The surface covered by the binder on this target, a glutaredoxin domain-containing protein, is made of helical segments and their adjoining loops. It mixes phenylalanine, leucine and methionine side chains with polar asparagines and acidic glutamates.

Target sequence: MVEIIMFTGDTCGKCKGAKFNLGNLPPEAKEKLNLIERNVDQDPMAKRILTEKMGLNTLPTFVIDGNYDKPLIGFEENMGKIMEVLGL

Starting nanobody (VHH) sequence: QVQLVESGGGSVQAGGSLRLSCAASGNASSLKLLGWFRQGPGKEREGVASILPKYGRTYYTDSVKGRFTISQDNAKNTIYLQMNSLKPEDTAMYFCAGLSSYTFGFLKPELYSYWGRGTQVTVSS

Predicted starting complex, target first:
């Protein structure tokens, strides 16, 4: 089981694209994935984690298995790493 | 713009082999995902095989696993479909398709942007 936190926002078009593509994962990869969405416009703690803890203002941003020290900024930029952790 | 041109279709007896080619031209280096799709008489277009050129990873629909192999020649901007142990149910128009962005919908035809005109494959009993 791989935990991925996806930081999103209400008006984030790239976040919609990322959600759509993650929804198209093959079943065996979906079984490995625990996806947690944290919308920074609806969750003030998520906003603080993104901007203060990680020092970022870019969405979507991904954190794999609680590793906040190595955030993955952008979906297309990190698709290779996401594939790797999901066995794709 | 990207143009995709298929070749290698034809008629073959059941149990035979064919090799399809798909040559990409124009801005072919922009393609992140390429694949083969097919449409049999009265059927919906379905995914057969796809490849992610950057990662060299391939995906196949279940009915062709072990019989079909997708491959690429990056120097020629060409992908291939080696079709072995052909069955009458493989009879279809085969299309090459491409996409300039990434998706995990590797075999979903509705996600692909560029399409060839198709090449007919007919497998006789």
């Amino acid at each position: 089981m791989v935990e991925i936190i996806m930081f999103t926002g209400d008006t984030c078009g790239k976040c919609k694209g990322a959600k759509f593509n993650l929804g198209n994962l093959p079943p065996e990869a979906k079984e490995k994935l625990n996806l947690i969405e944290r919308n920074v416009d609806q969750d003030p703690m998520a906003k603080r984690i993104l901007t203060e803890k990680m020092g970022l203002n870019t969405l979507p941003t991904f954190v794999i298995d609680g590793n906040y020290d190595k955030p993955l900024i952008g979906f297309e930029e990190n698709m290779g790493k996401i594939m790797e952790v999901l066995g794709l | 713009q990207v143009q995709l041109v298929e070749s290698g279709g034809g008629s073959v007896q059941a149990g035979g082999s064919l090799r399809l080619s798909c040559a990409a031209s124009g801005n072919a280096s922009s393609l992140k995902l390429l694949g083969w799709f097919r449409q049999g008489p009265g059927k919906e277009r379905e995914g057969v095989a796809s490849i992610l050129p950057k990662y060299g990873r391939t995906y196949y629909t279940d009915s062709v696993k072990g019989r079909f192999t997708i491959s690429q020649d990056n120097a020629k901007n060409t992908i291939y479909l080696q079709m072995n142990s052909l069955k009458p149910e493989d009879t279809a128009m085969y299309f090459c398709a491409g996409l300039s962005s990434y998706t995990f919908g590797f075999l979903k035809p509705e996600l692909y942007s560029y399409w060839g005109r198709g090449t007919q494959v007919t497998v006789s009993s």

All structures and outcomes here were computed, so they are plausible predictions that no measurement has verified. Residues are numbered sequentially along each chain, not by an antibody scheme. Each step made swaps in the current lead, meaning the best binder so far. At first this was the starting nanobody, which the model could not place reliably on the target.

## Step 1: CDR3 aromatics and a lysine

The predicted effect of Y102N+F106N+K108T was negative. Small polar groups replaced two rings and a positive charge, but neither design had a dependable pose, so contacts could not explain the decline.

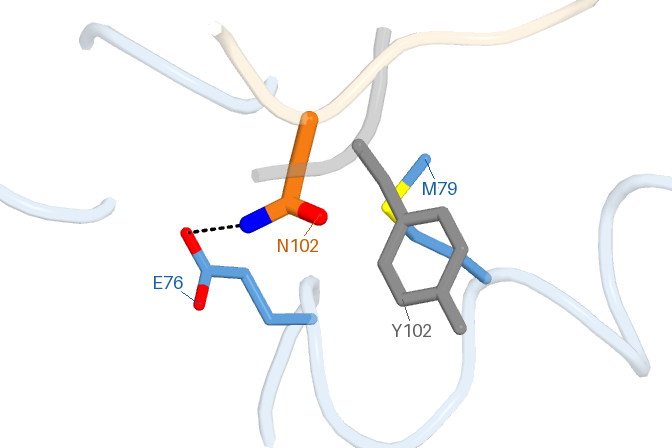
Y102N near target Glu76 and Met79, with the old side chain gray, the new one orange and target residues blue. Each close-up shows one of several predicted models, with close polar atoms joined by dashes; only those that persist from model to model count as bonds in the text.

## Step 2: A CDR2 charge

K54E left predicted binding about the same and was not kept. Reversing this charge did nothing to settle where the nanobody sat.

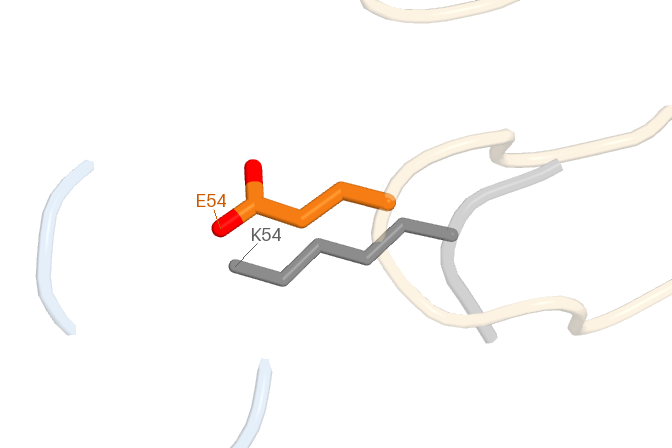
K54E, with no target residue near enough to draw.

## Step 3: Positions 57, 102 and 106

R57Y+Y102A+F106K made the nanobody less likely to bind, by the model. CDR2 gained a ring while CDR3 lost the same two as in step 1. That shared loss may have mattered, although the placement was too uncertain to show how.

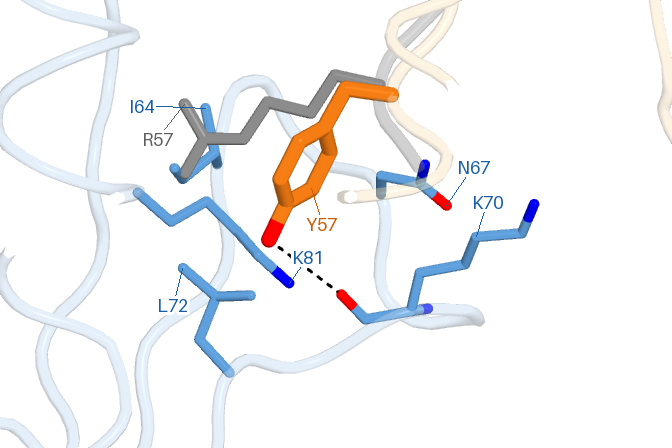
R57Y near target Ile64, Asn67, Lys70, Leu72 and Lys81, with the old binder laid onto the new pose.

## Step 4: The CDR3 flanks

With L99P+S100T+L111F, the predicted effect was roughly neutral. A rigid proline, a branched threonine and an added ring left the binding mode unresolved, and the starting design remained the current lead.

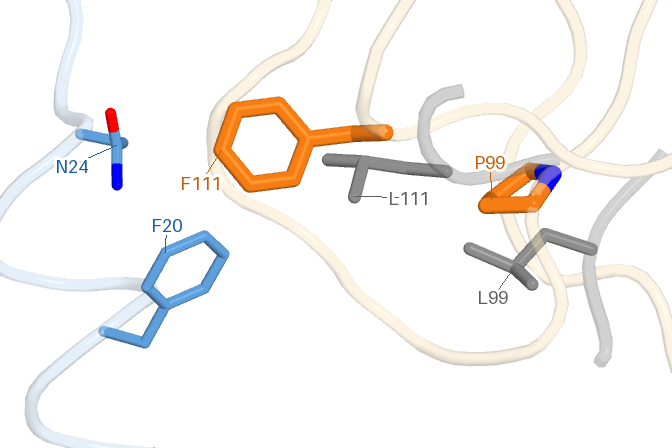
L111F and L99P, shown with target Phe20 and Asn24.

## Step 5: The ring at 55

Y55W was expected to enhance affinity and became the current lead. A defined pose emerged, with Trp55 of CDR2 lying against target Gly80 and Met83. Glycine leaves a helix surface open, and the broad indole plausibly covered that spot and the neighboring methionine better than tyrosine could.

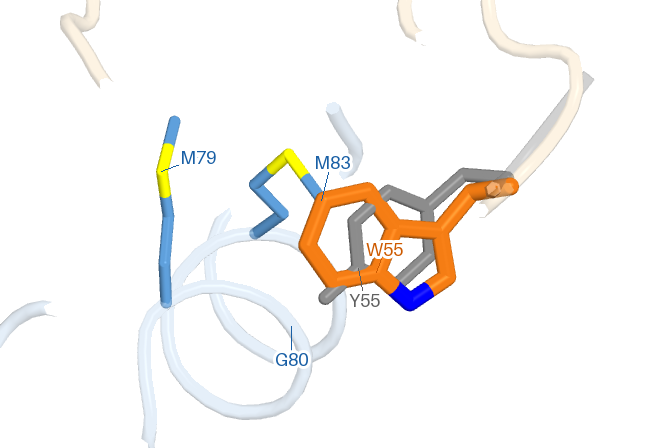
Y55W beside target Met79, Gly80 and Met83.

## Step 6: Positions 55, 103 and 111

W55N+T103N+L111H had a negative predicted effect. In the current lead, Trp55 covered target Gly80 and Met83, while in CDR3 Thr103 hydrogen-bonded to target Asn21 and Leu111 rested on target Phe20. The variant could not be placed reliably, perhaps because polar side chains suited the nonpolar contacts poorly.

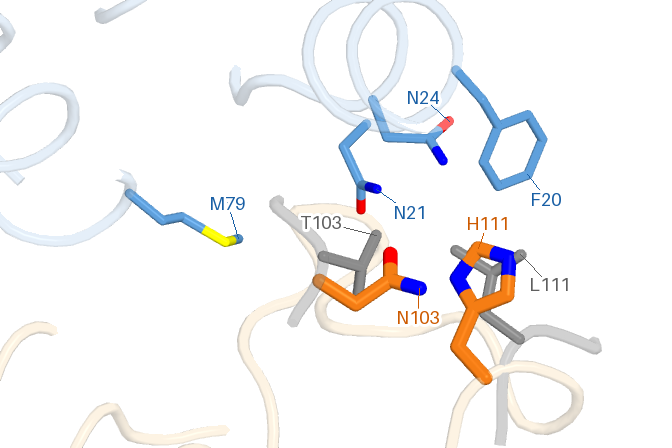
T103N and L111H with target Phe20, Asn21, Asn24 and Met79.

## Step 7: Positions 57, 103 and 104

The model found R57I+T103D+F104L less likely to bind. Binder Arg57 had leaned on target Leu88 and hydrogen-bonded to its backbone, which an isoleucine side chain cannot do. Binder Phe104 had nestled among target Asn21, Leu22, Leu25, Phe75, Met79, Ile82, Met83 and Leu88. The pose became uncertain: leucine may have underfilled that pocket, or aspartate may have been a poor partner for target Asn21.

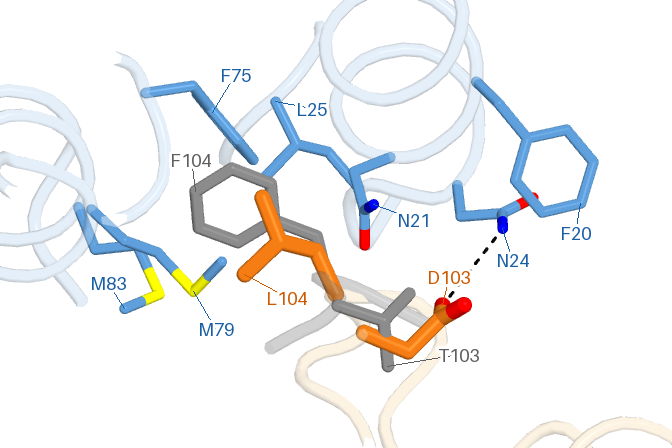
F104L and T103D among target residues including Asn21, Leu25, Phe75 and Met79.

## Step 8: Consecutive CDR3 residues

S101Q+Y102R+T103S was expected to reduce affinity. Binder Ser101 had only grazed target Glu76, whereas Tyr102 lay against target Glu76 and Met79. The Tyr102 backbone and Thr103 both hydrogen-bonded to target Asn21. Arginine could in principle pair with the glutamate, but no clear pose remained to support such a pairing.

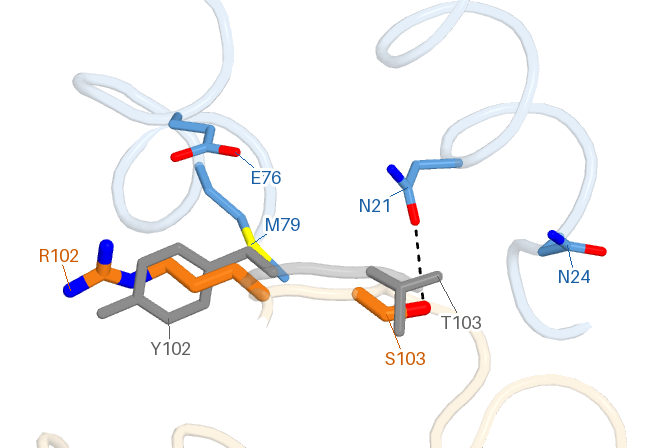
Y102R and T103S near target Asn21, Asn24, Glu76 and Met79.

## Step 9: Positions 55, 103 and 104

For W55L+T103V+F104Q, the predicted effect was strongly negative. The swaps removed the indole over target Gly80 and Met83, the hydroxyl beside target Asn21 and the ring in the hydrophobic pocket. The placement became unreliable, and the cost of burying a polar glutamine was one likely contributor.

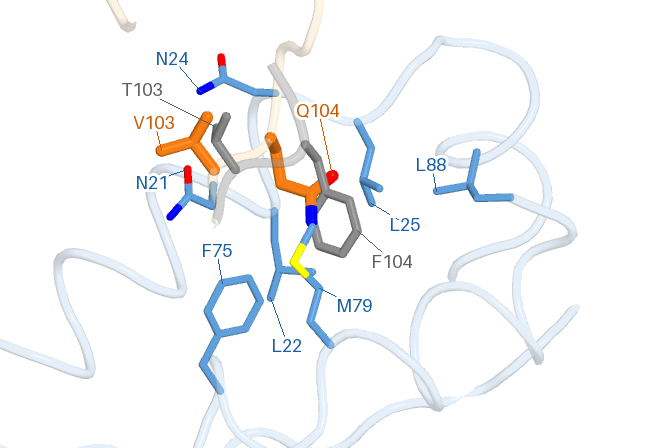
F104Q and T103V laid onto the earlier design's pose, near target Asn21, Leu22, Leu25, Phe75 and Met79.

## Step 10: A swap in each CDR

L34M+W55Y+S100G lowered the modelled likelihood of binding. Binder Leu34 and Ser100 had made no lasting target contact, while Trp55 had covered target Gly80 and Met83. With tyrosine restored, the pose was uncertain again, consistent with step 5, though the other swaps could have altered loop shape.

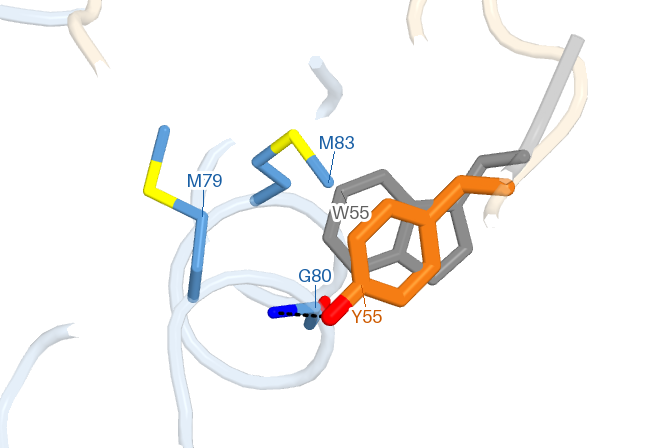
W55Y beside target Met79, Gly80 and Met83.

## Step 11: Positions 57, 102 and 103

R57Y+Y102F+T103L was expected to enhance affinity greatly, and it became the current lead. The pose shifted. Where binder Arg57 had held target Leu88, Tyr57 lay across target Met79, Gly80 and Met83. Binder Phe102 moved to target Phe20. Leu103 gave up threonine's hydrogen bond and took over the former role of Tyr102, contacting target Glu76 and Met79 and bonding through its backbone to target Asn21.

Elsewhere, binder Tyr59 gained contact with target Pro26 and Leu88 and a hydrogen bond to target Glu28, while binder Leu52 left target Met83 and Trp55 left target Gly80 and Met83. Broader hydrophobic coverage probably helped, but no swap could be credited alone. R57Y had also been part of the unfavorable step 3.

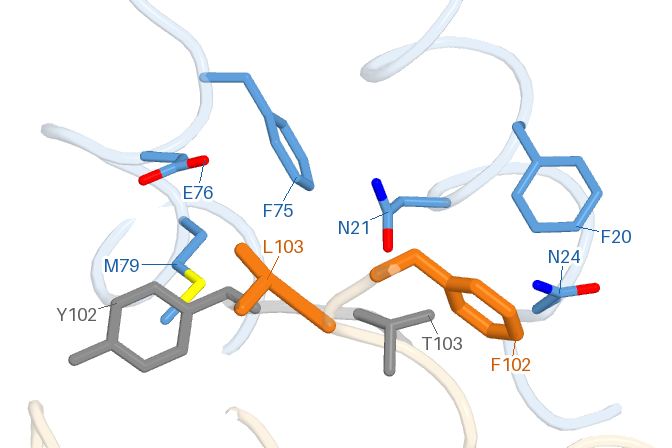
T103L and Y102F with target residues including Phe20, Asn21, Glu76 and Met79.

## Step 12: Positions 32, 109 and 113

The predicted effect of K32R+P109A+S113D was positive, and all three swaps entered the current lead. In CDR1, Lys32 had lacked a stable partner, whereas Arg32 formed a salt bridge with target Glu76, perhaps helped by its longer reach. Binder positions 109 and 113 had no persistent target contact before or after. The bridge was thus the likeliest explanation, although it was not tested alone.

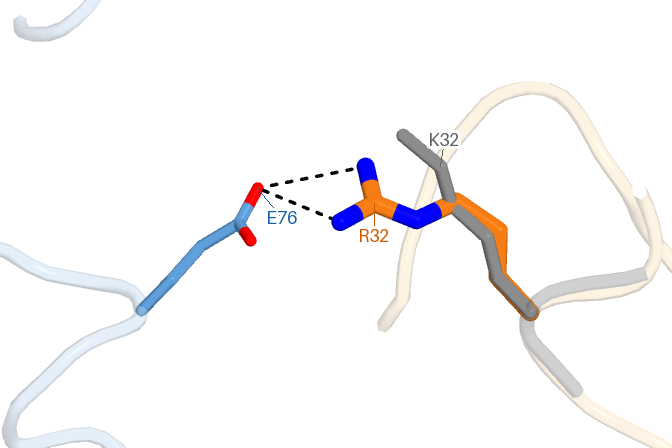
K32R beside target Glu76.

## Step 13: Positions 34, 108 and 111

L34M+K108V+L111K was far less likely to bind, by the model. Binder Lys108 had hydrogen-bonded to the backbone of target Asn24, and Leu111 had brushed the same residue. Neither replacement kept contact, and position 34 stayed off the interface.

CDR2 also rearranged. Its Leu52 moved from target Met79 to Met83, and Tyr59 lost target Pro26 and Glu28. A new salt bridge from binder Lys54 to target Glu76, and a hydrogen bond from binder Trp55 to that glutamate's backbone, apparently did not compensate.

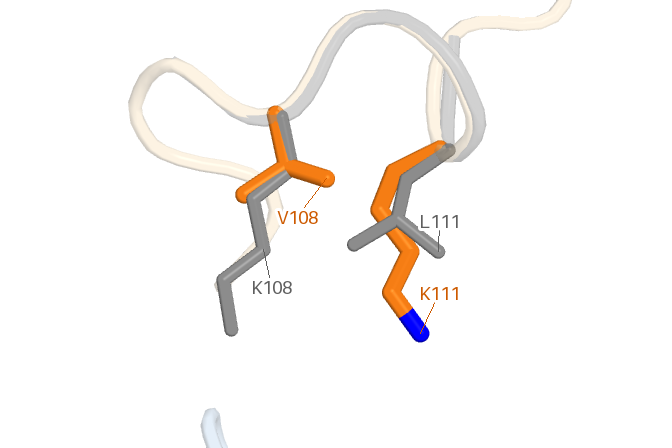
K108V and L111K, with the old binder laid onto the new pose and no target residue near enough to draw.

## Step 14: Positions 57, 100 and 103

Y57R+S100T+L103T was expected to reduce affinity sharply. The pose shifted toward its earlier arrangement: Arg57 returned to target Leu88 in place of the Met79, Gly80 and Met83 patch, and Thr103 bonded to target Asn21 without leucine's packing. Binder position 100 still had no regular partner.

Binder Leu52 traded target Met79 for Met83, Trp55 regained target Met83 and Phe102 reached target Met79, but the Arg32 salt bridge and the contact of Tyr59 with target Pro26 disappeared. This suggested that Phe102 could not sustain the step 11 arrangement by itself.

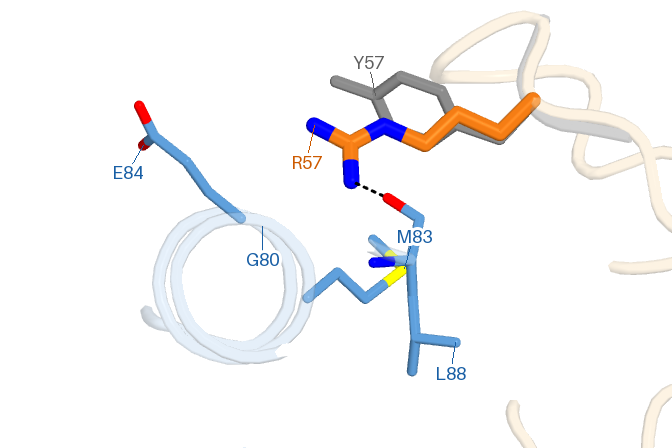
Y57R near target Gly80, Met83, Glu84 and Leu88, with the old binder laid onto the new pose.

## Step 15: Positions 55, 57 and 102

A large negative effect was predicted for W55F+Y57R+F102Y. The swaps shrank the ring on target Met79, put a charge where Tyr57 had covered target Met79, Gly80 and Met83, and added a hydroxyl to the ring on target Phe20. No trustworthy pose remained. Y57R, shared with step 14, was a reasonable suspect.

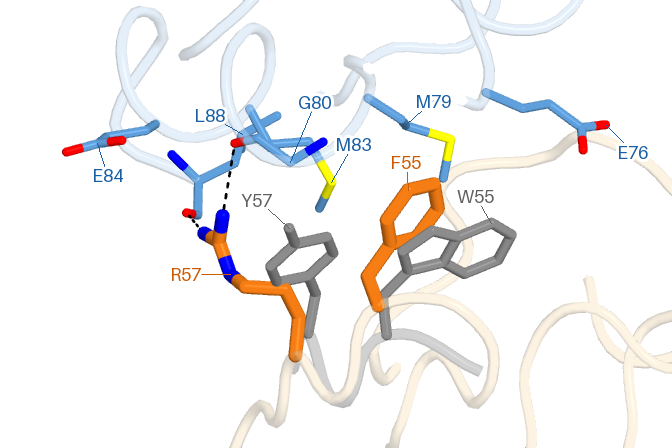
Y57R and W55F with target residues including Met79, Gly80, Met83 and Leu88.

## Step 16: Positions 55, 102 and 104

By the model, W55Y+F102V+F104N made binding much less likely. Binder Trp55 had touched target Met79, Phe102 had met target Phe20, and Phe104 had filled the hydrophobic pocket while its backbone bonded to target Asn21. The variant had no settled placement. As in step 9, an amide probably suited that pocket poorly.

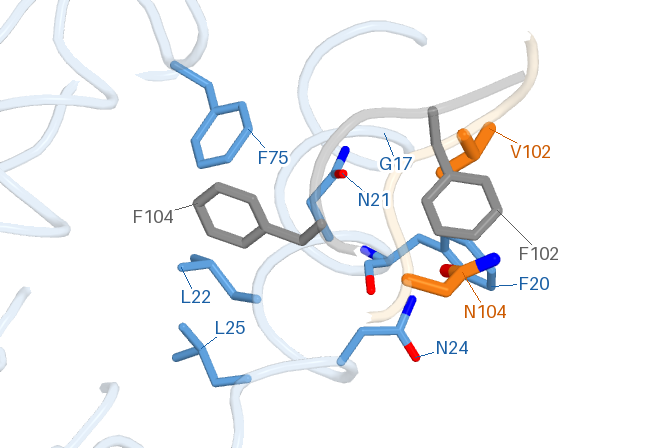
F104N and F102V laid onto the earlier design's pose, near target Phe20, Asn21, Leu22, Leu25 and Phe75.

## Step 17: Positions 32, 52 and 102

R32T+L52F+F102N brought a steep fall in expected affinity. Thr32 lost the salt bridge to target Glu76, Phe52 met target Met83 instead of Met79, and Asn102 sat against target Glu76 instead of Phe20.

Binder Trp55 regained target Gly80 and Met83, and Tyr59 pressed against target Glu28. However, binder Tyr57 lost target Met79, and Leu103 lost target Asn21 and Glu76. The cost therefore seemed to extend beyond the swapped residues.

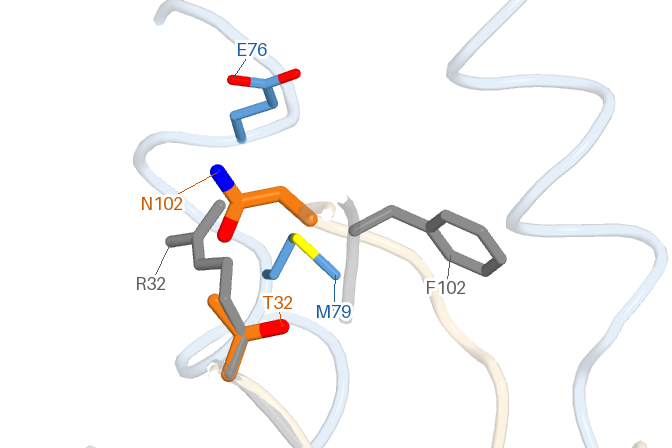
F102N and R32T near target Glu76 and Met79, with the old binder laid onto the new pose.

## The resulting design

The best design overall came from step 12 and carried K32R+Y55W+R57Y+Y102F+T103L+P109A+S113D. The model found it far more likely to bind than the start, with moderate confidence in its interface.

Final sequence: QVQLVESGGGSVQAGGSLRLSCAASGNASSLRLLGWFRQGPGKEREGVASILPKWGYTYYTDSVKGRFTISQDNAKNTIYLQMNSLKPEDTAMYFCAGLSSFLFGFLKAELYDYWGRGTQVTVSS

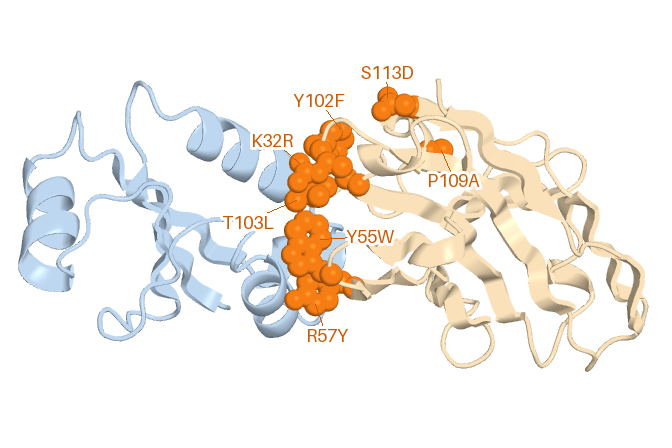
The whole final complex, with the target pale blue, the binder pale orange and side chains that differ from the start as orange spheres.

## What the predictions favored

The predictions favored a hydrophobic CDR3 core. Binder Phe104 filled the pocket lined by target Leu22, Leu25, Phe75, Met79 and Met83. Around it, Phe102 met target Phe20, Leu103 covered target Glu76 and Met79, and Phe106 lay against target Asn24, Leu25, Pro26 and Leu88. In CDR2, Leu52 and the aromatic Trp55 and Tyr57 gathered around target Met79, while Tyr59 reached target Pro26, Glu28 and Leu88.

Polar contacts framed this core: binder Arg32 paired with target Glu76, Lys108 bonded to the backbone of target Asn24, and the binder backbone at 103 and 104 bonded to target Asn21.

The predictions argued against replacing the rings at 102, 104 and 106 with small or polar groups, returning to Arg57 or Thr103, and shortening the basic side chains at 32 and 108. Only the benefit of Y55W was isolated, and that was in the earlier pose, so these preferences are best carried forward together.